A binder at this site on the TlpA family protein disulfide reductase from Salibacterium salarium must reconcile several kinds of chemistry: a positively charged helix, a glycine-rich loop and scattered hydrophobic side chains. All structures and binding outcomes here come from computation rather than measurement.

Target: MPLKLKSEMPNIPDTQNWYNDRITKNDLIGEKPALVQFWSISCDLCKQAIPKVNKLCEELKDTITTLSVHMPRSAKDQDIEKVKKTAHKLGIKQPIFIDNNHHLTDAFQNEYVPTYFIFDKDGKLYYVQSGGGGIRLLRKKIHRVLWEQEN

Starting 92-residue minibinder: SIFSPEEREEILEDFRELYRSILEMEPAPPYPEGYPPPEPPRPLTPEELEEFYELYFRFLEIFGRENESFIILRLYMDFRRYGPEYVRRLLQ

In silico complex, binder last:
């Protein structure tokens, strides 16, 4: 069962398991909503959705902060070089936390991939969506939280 | 119902997209090993889906639309695993 709405964003471990960039919880809170994406290199449905998510993140690059979390589903998914190579091939440009110990997976209570978490600018959980479909609705929810910030 | 006709149409359209999205997710096994993995999603029959939407809509009336994505996933898993009667009892 995922985190409850309005829950505080979990702490991000201070480790070296990053690709593309490194980000802290403080980078995700204060000014902008945050979008957190969970995926696995073994997840075909994740890979099918990622190009659409990449486009969404590019459209919103100045209005949201983004984090990608690679969640291994087996020991084979823990191969860091394969994760980096696959992320590169898929065009993922967000900071990627490589969650080989499931620290974020457990803190978010994530059971499925792909899953998307939207936090408001105060770091409170606003919306959760599982599955490769529904990118239109995900975009709608991001625009709604942005509108609510301005009011 | 507390929802306008326009809201009801939007709820239905959003439900269809959310339901399709649920069918396009893959489970992660518990880590460390020791628990059964979550069940993979399967399509509901047309009759099941109609009943599932009715129950989902009643939950939205009680808990509000802001919770729709959280509600749909929890109810889908319970409906799938325990059947509609279990889900119906959650409303009582």
């Amino acid at each position: 069962m995922p985190l409850k709405l309005k829950s505080e964003m979990p702490n991000i471990p201070d480790t070296q398991n990053w690709y593309n960039d490194r980000i802290t919880k403080n980078d995700l809170i204060g000014e902008k909503p945050a979008l957190v994406q969970f995926w696995s290199i073994s997840c075909d449905l994740c890979k099918q959705a990622i190009p659409k998510v990449n486009k969404l993140c590019e459209e919103l690059k100045d209005t949201i902060t983004t984090l990608s979390v690679h969640m291994p589903r087996s020991a084979k998914d823990q191969d860091i070089e394969k994760v980096k190579k696959t992320a590169h091939k898929l065009g993922i440009k967000q900071p990627i936390f490589i969650d080989n110990n499931h620290h974020l997976t457990d803190a978010f209570q994530n059971e499925y991939v792909p899953t998307y978490f939207i936090f408001d600018k105060d770091g409170k959980l606003y919306y959760v969506q599982s599955g490769g479909g529904g990118i239109r609705l995900l975009r709608k929810k991001i625009h709604r939280v942005l509108w609510e910030q301005e009011n | 119902s507390i929802f306008s006709p326009e809201e009801r149409e939007e709820i239905l359209e959003d439900f269809r997209e959310l339901y399709r999205s649920i069918l396009e997710m893959e489970p992660a096994p518990p880590y460390p090993e020791g628990y059964p993995p979550p069940e993979p999603p399967r399509p509901l029959t047309p009759e099941e889906l109609e009943e599932f939407y009715e129950l989902y809509f009643r939950f939205l009336e009680i808990f509000g639309r802001e919770n729709e994505s959280f509600i749909i996933l929890r109810l889908y898993m319970d409906f799938r695993r325990y059947g509609p009667e279990y889900v119906r009892r959650l409303l009582q």

Each design mutates the incumbent, the best binder so far.

The first design, M25R, replaces a loop methionine resting against target Y112. In simulations, the variant is predicted to bind less favorably than the incumbent. Arginine still reaches Y112, but binder S21 loses hydrogen bonds to the backbone of target S130 and G131, suggesting that the charged side chain unsettles its neighbors.

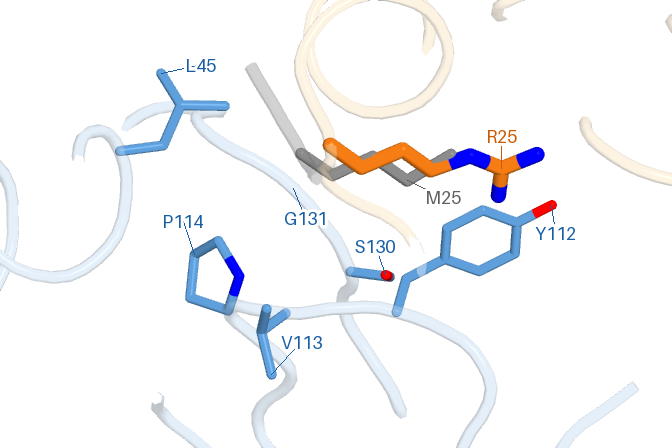
M25R near target Y112 and S130, with the old side chain gray, the new one orange and target residues blue. These views use one predicted model apiece and draw its polar contacts as dashes; the description keeps to bonds found in a majority of the models.

M25Q/P27Y alters two loop residues touching target Y112; the proline backbone also hydrogen-bonds to target R73. Predicted binding falls sharply. These contacts persist, although binder L18 leaves target Q129. Losing methionine's hydrophobicity or proline's rigidity could be responsible.

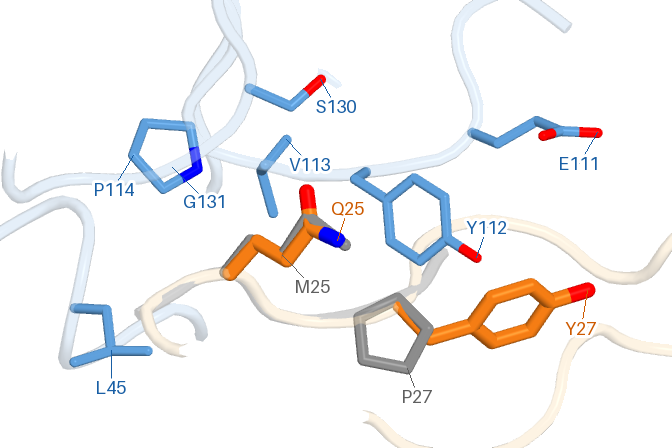
M25Q/P27Y around target Y112 and V113.

In D14E/E26M, the original aspartate pairs with target R136 and K140. The original glutamate pairs with target R73 and hydrogen-bonds to the backbone of D44 and L45. This binder is predicted to grip worse. E14 loses R136, while M26 loses all three of those polar interactions, so either mutation may contribute.

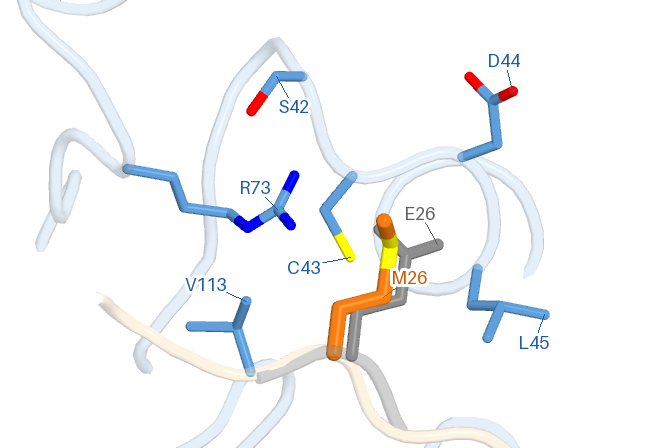
E26M beside target D44, L45 and R73.

A28D changes a loop alanine that lies against target M71 and E111 and shares a backbone hydrogen bond with the latter. The modelled complex is likely looser than the incumbent's. Aspartate preserves these contacts, but its charge probably sits poorly beside E111.

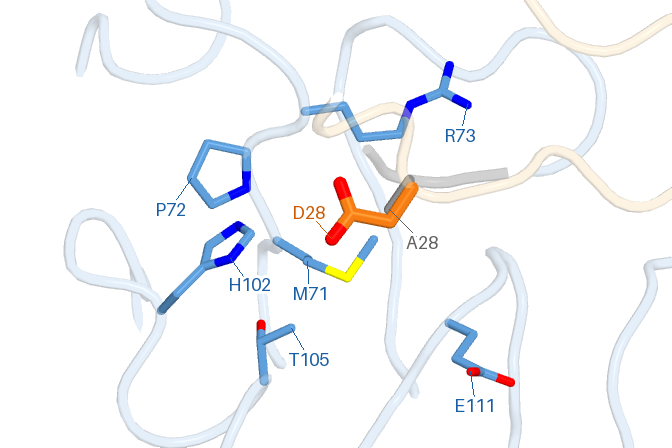
A28D beside target M71 and E111.

E24F/A28L replaces that alanine and a loop glutamate that touches target L45 and hydrogen-bonds to the G133 backbone. Computed affinity stands below the incumbent's. F24 forfeits the G133 bond, while L28 adds contacts with target R73 and H102. The lost bond or crowding at position 28 may outweigh the added packing.

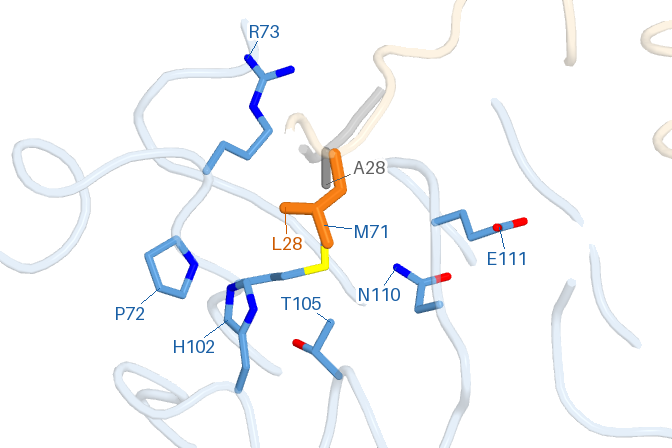
A28L among target M71, R73, H102 and E111.

E66W replaces a loop glutamate that only grazes target L5. The variant is predicted to bind less favorably than the incumbent. Tryptophan settles against L5 and binder S69 gains target Q129, so the contacts do not explain the decline.

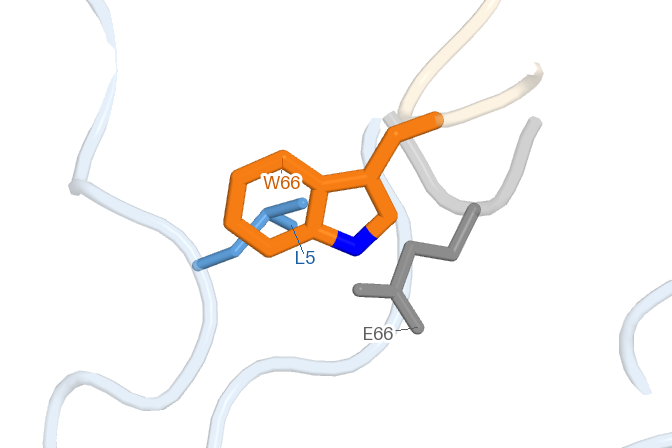
E66W beside target L5.

L18E/M25V changes a first-helix leucine touching target Q129 and L137, plus the methionine on target Y112. Predicted binding goes down. V25 adds target S130, but E18 loses Q129, and binder S21 loses contacts with the target's glycine loop. Placing a carboxylate against hydrophobic L137 is one plausible cost.

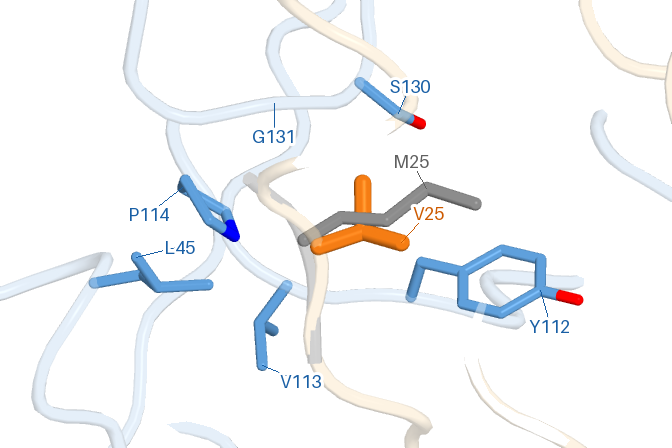
M25V near target Y112 and S130.

F70H/L73R lies in the third helix, where phenylalanine covers target M1 and P2 and leucine brushes target S130. The predicted grip is about the same, and the incumbent stays. H70 trades its old partners for target L5, V128 and a hydrogen bond to the L3 backbone; binder R73 meets P2 and bonds to S130. Gains and losses may cancel.

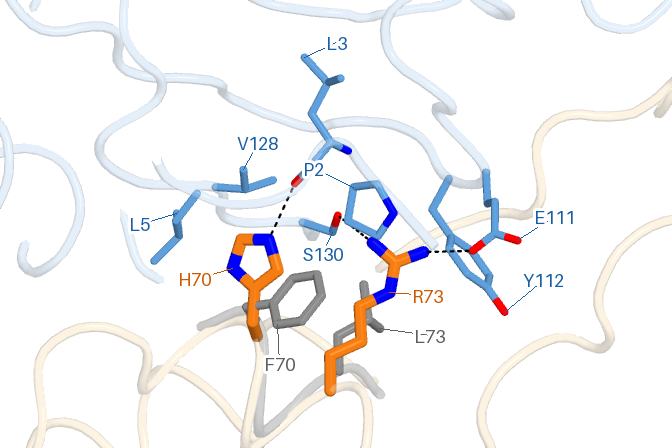
F70H/L73R near target P2, L3, L5 and S130.

L18Y/P27Q replaces the leucine on target Q129 and L137 and the proline on target Y112. The modelled complex is likely looser. Y18 swaps Q129 for target Y127, Q27 keeps proline's contacts, and binder R65 approaches the like-charged target K141. Bulk, loop flexibility or repulsion could each contribute.

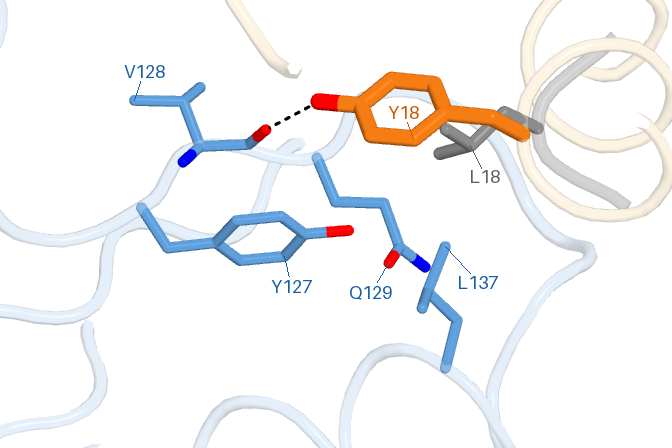
L18Y near target Y127, Q129 and L137.

E26W changes only the glutamate linking target R73 with the D44 and L45 backbone. Predicted affinity stands far below the incumbent's. No reliable bound arrangement emerges, so the new contacts are unknown. A bulky, neutral indole presumably cannot replace the carboxylate's polar network.

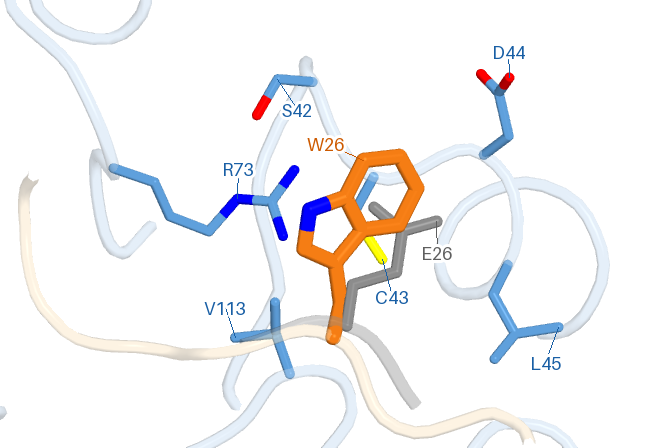
E26W with target C43, D44, L45 and R73.

F70Y adds a hydroxyl to the ring lying on target M1 and P2. In simulations, the variant is predicted to bind more favorably, and it becomes the incumbent. Tyrosine keeps both contacts, adds target L5 and V128, and hydrogen-bonds to the L3 backbone. Its advantage may lie in making the bond that histidine makes while retaining phenylalanine's packing.

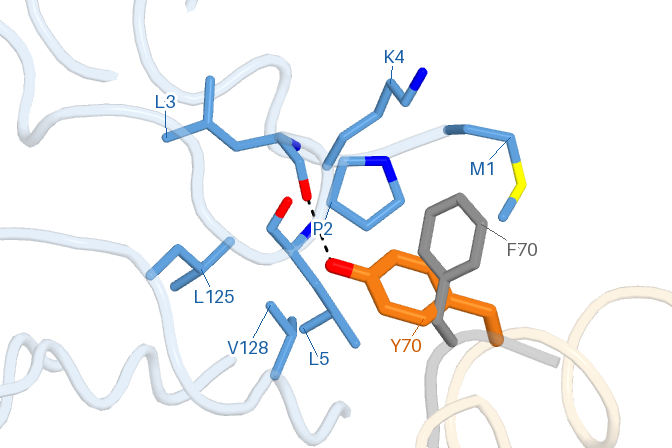
F70Y among target M1, P2, L3, L5 and V128.

L73F enlarges a leucine that now touches target Y112. Computed binding drops relative to the F70Y incumbent. Phenylalanine still meets Y112, but binder Y70 loses its bond to target L3 and its contacts with L5 and V128. The larger ring may displace Y70, outweighing contacts gained elsewhere.

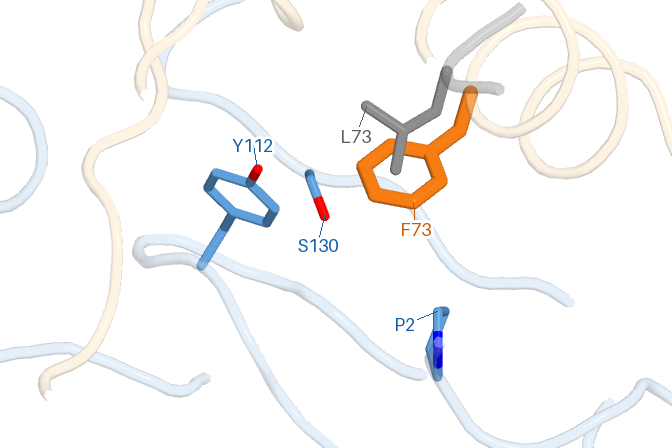
L73F near target P2, Y112 and S130.

E17D/R20K alters the first helix, where glutamate pairs with target R136 and touches L137, and arginine rests on target G133. This binder is predicted to grip better, and both mutations are carried forward. Those contacts remain, and D17 adds a hydrogen bond to the L137 backbone. The shorter acid may fit the target helix better, although it is not tested alone.

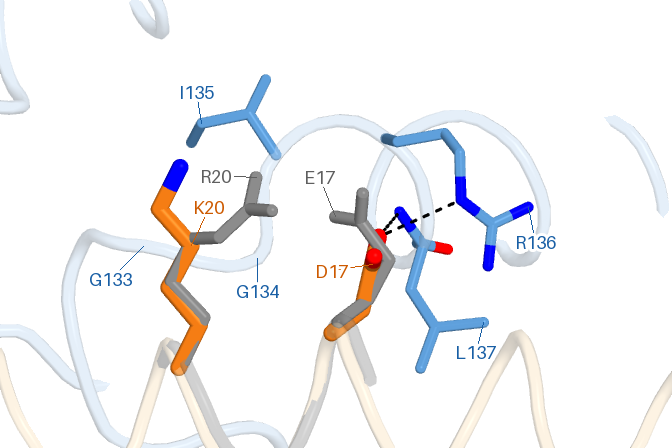
E17D/R20K beside target G133, R136 and L137.

K20R/A28G restores arginine where lysine touches target G133 and removes the methyl group lying against target M71 and E111. The modelled complex is likely no different in strength, so the incumbent stays. R20 touches G133, while G28 keeps only the backbone bond to E111. Unless their effects offset, neither the lysine nor the methyl seems essential.

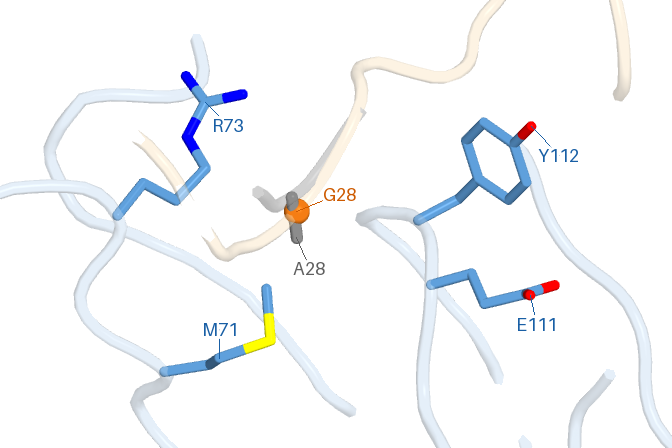
A28G near target M71 and E111.

L18I moves the branch point of the side chain touching target L137. Computed affinity stands far below the incumbent's. Isoleucine still meets L137, but binder D17 loses its bond to that residue's backbone and its packing against target R136, and binder K20 leaves target G133. Branching nearer the backbone may shift the first helix.

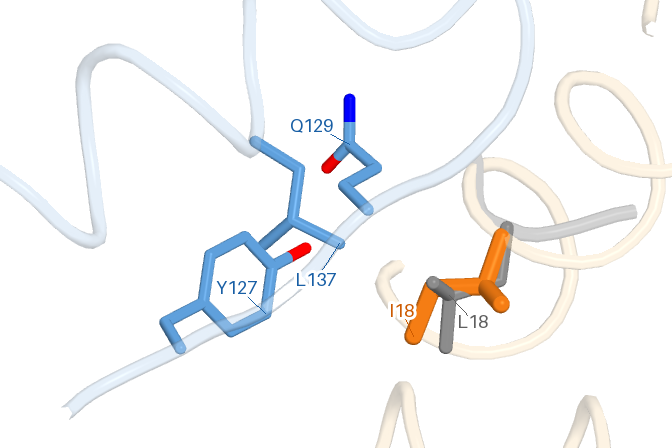
L18I near target Y127, Q129 and L137.

The best design overall is E17D/R20K/F70Y, predicted to bind far better than the start, with a confidently modelled interface.

Final sequence: SIFSPEEREEILEDFRDLYKSILEMEPAPPYPEGYPPPEPPRPLTPEELEEFYELYFRFLEIFGRENESYIILRLYMDFRRYGPEYVRRLLQ

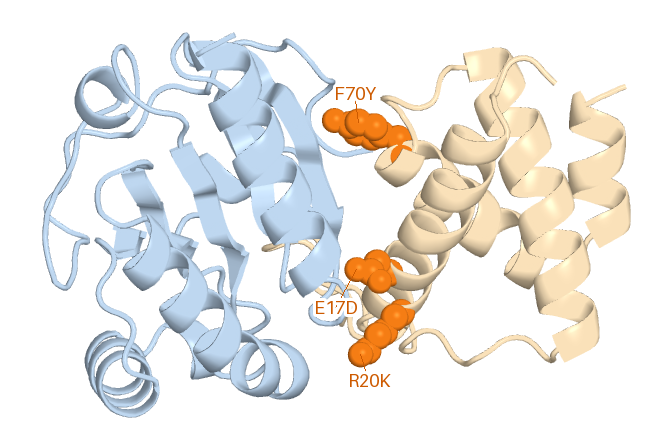
The final complex, with the target pale blue, the binder pale orange and the E17D/R20K/F70Y side chains as orange spheres.

The predictions favor side chains that hydrogen-bond to the target's exposed backbone, supported by well-fitted packing. On the binder's first helix, that means acids at 13, 14 and 17 facing the target's basic helix, leucine at 18, and S21 against the glycine loop. In the binder's loop, they favor E26 spanning target R73 and the D44 and L45 backbone, M25 and P27 against target Y112, and a small residue at 28. On the third helix, they favor tyrosine at 70, which combines ring packing with a hydrogen bond.

They disfavor tryptophan at binder positions 26 and 66, isoleucine at 18, arginine at 25, aspartate at 28 and phenylalanine at 73. Several of these preserve their own contacts while other binder residues lose theirs, so each mutation is best judged across the whole interface.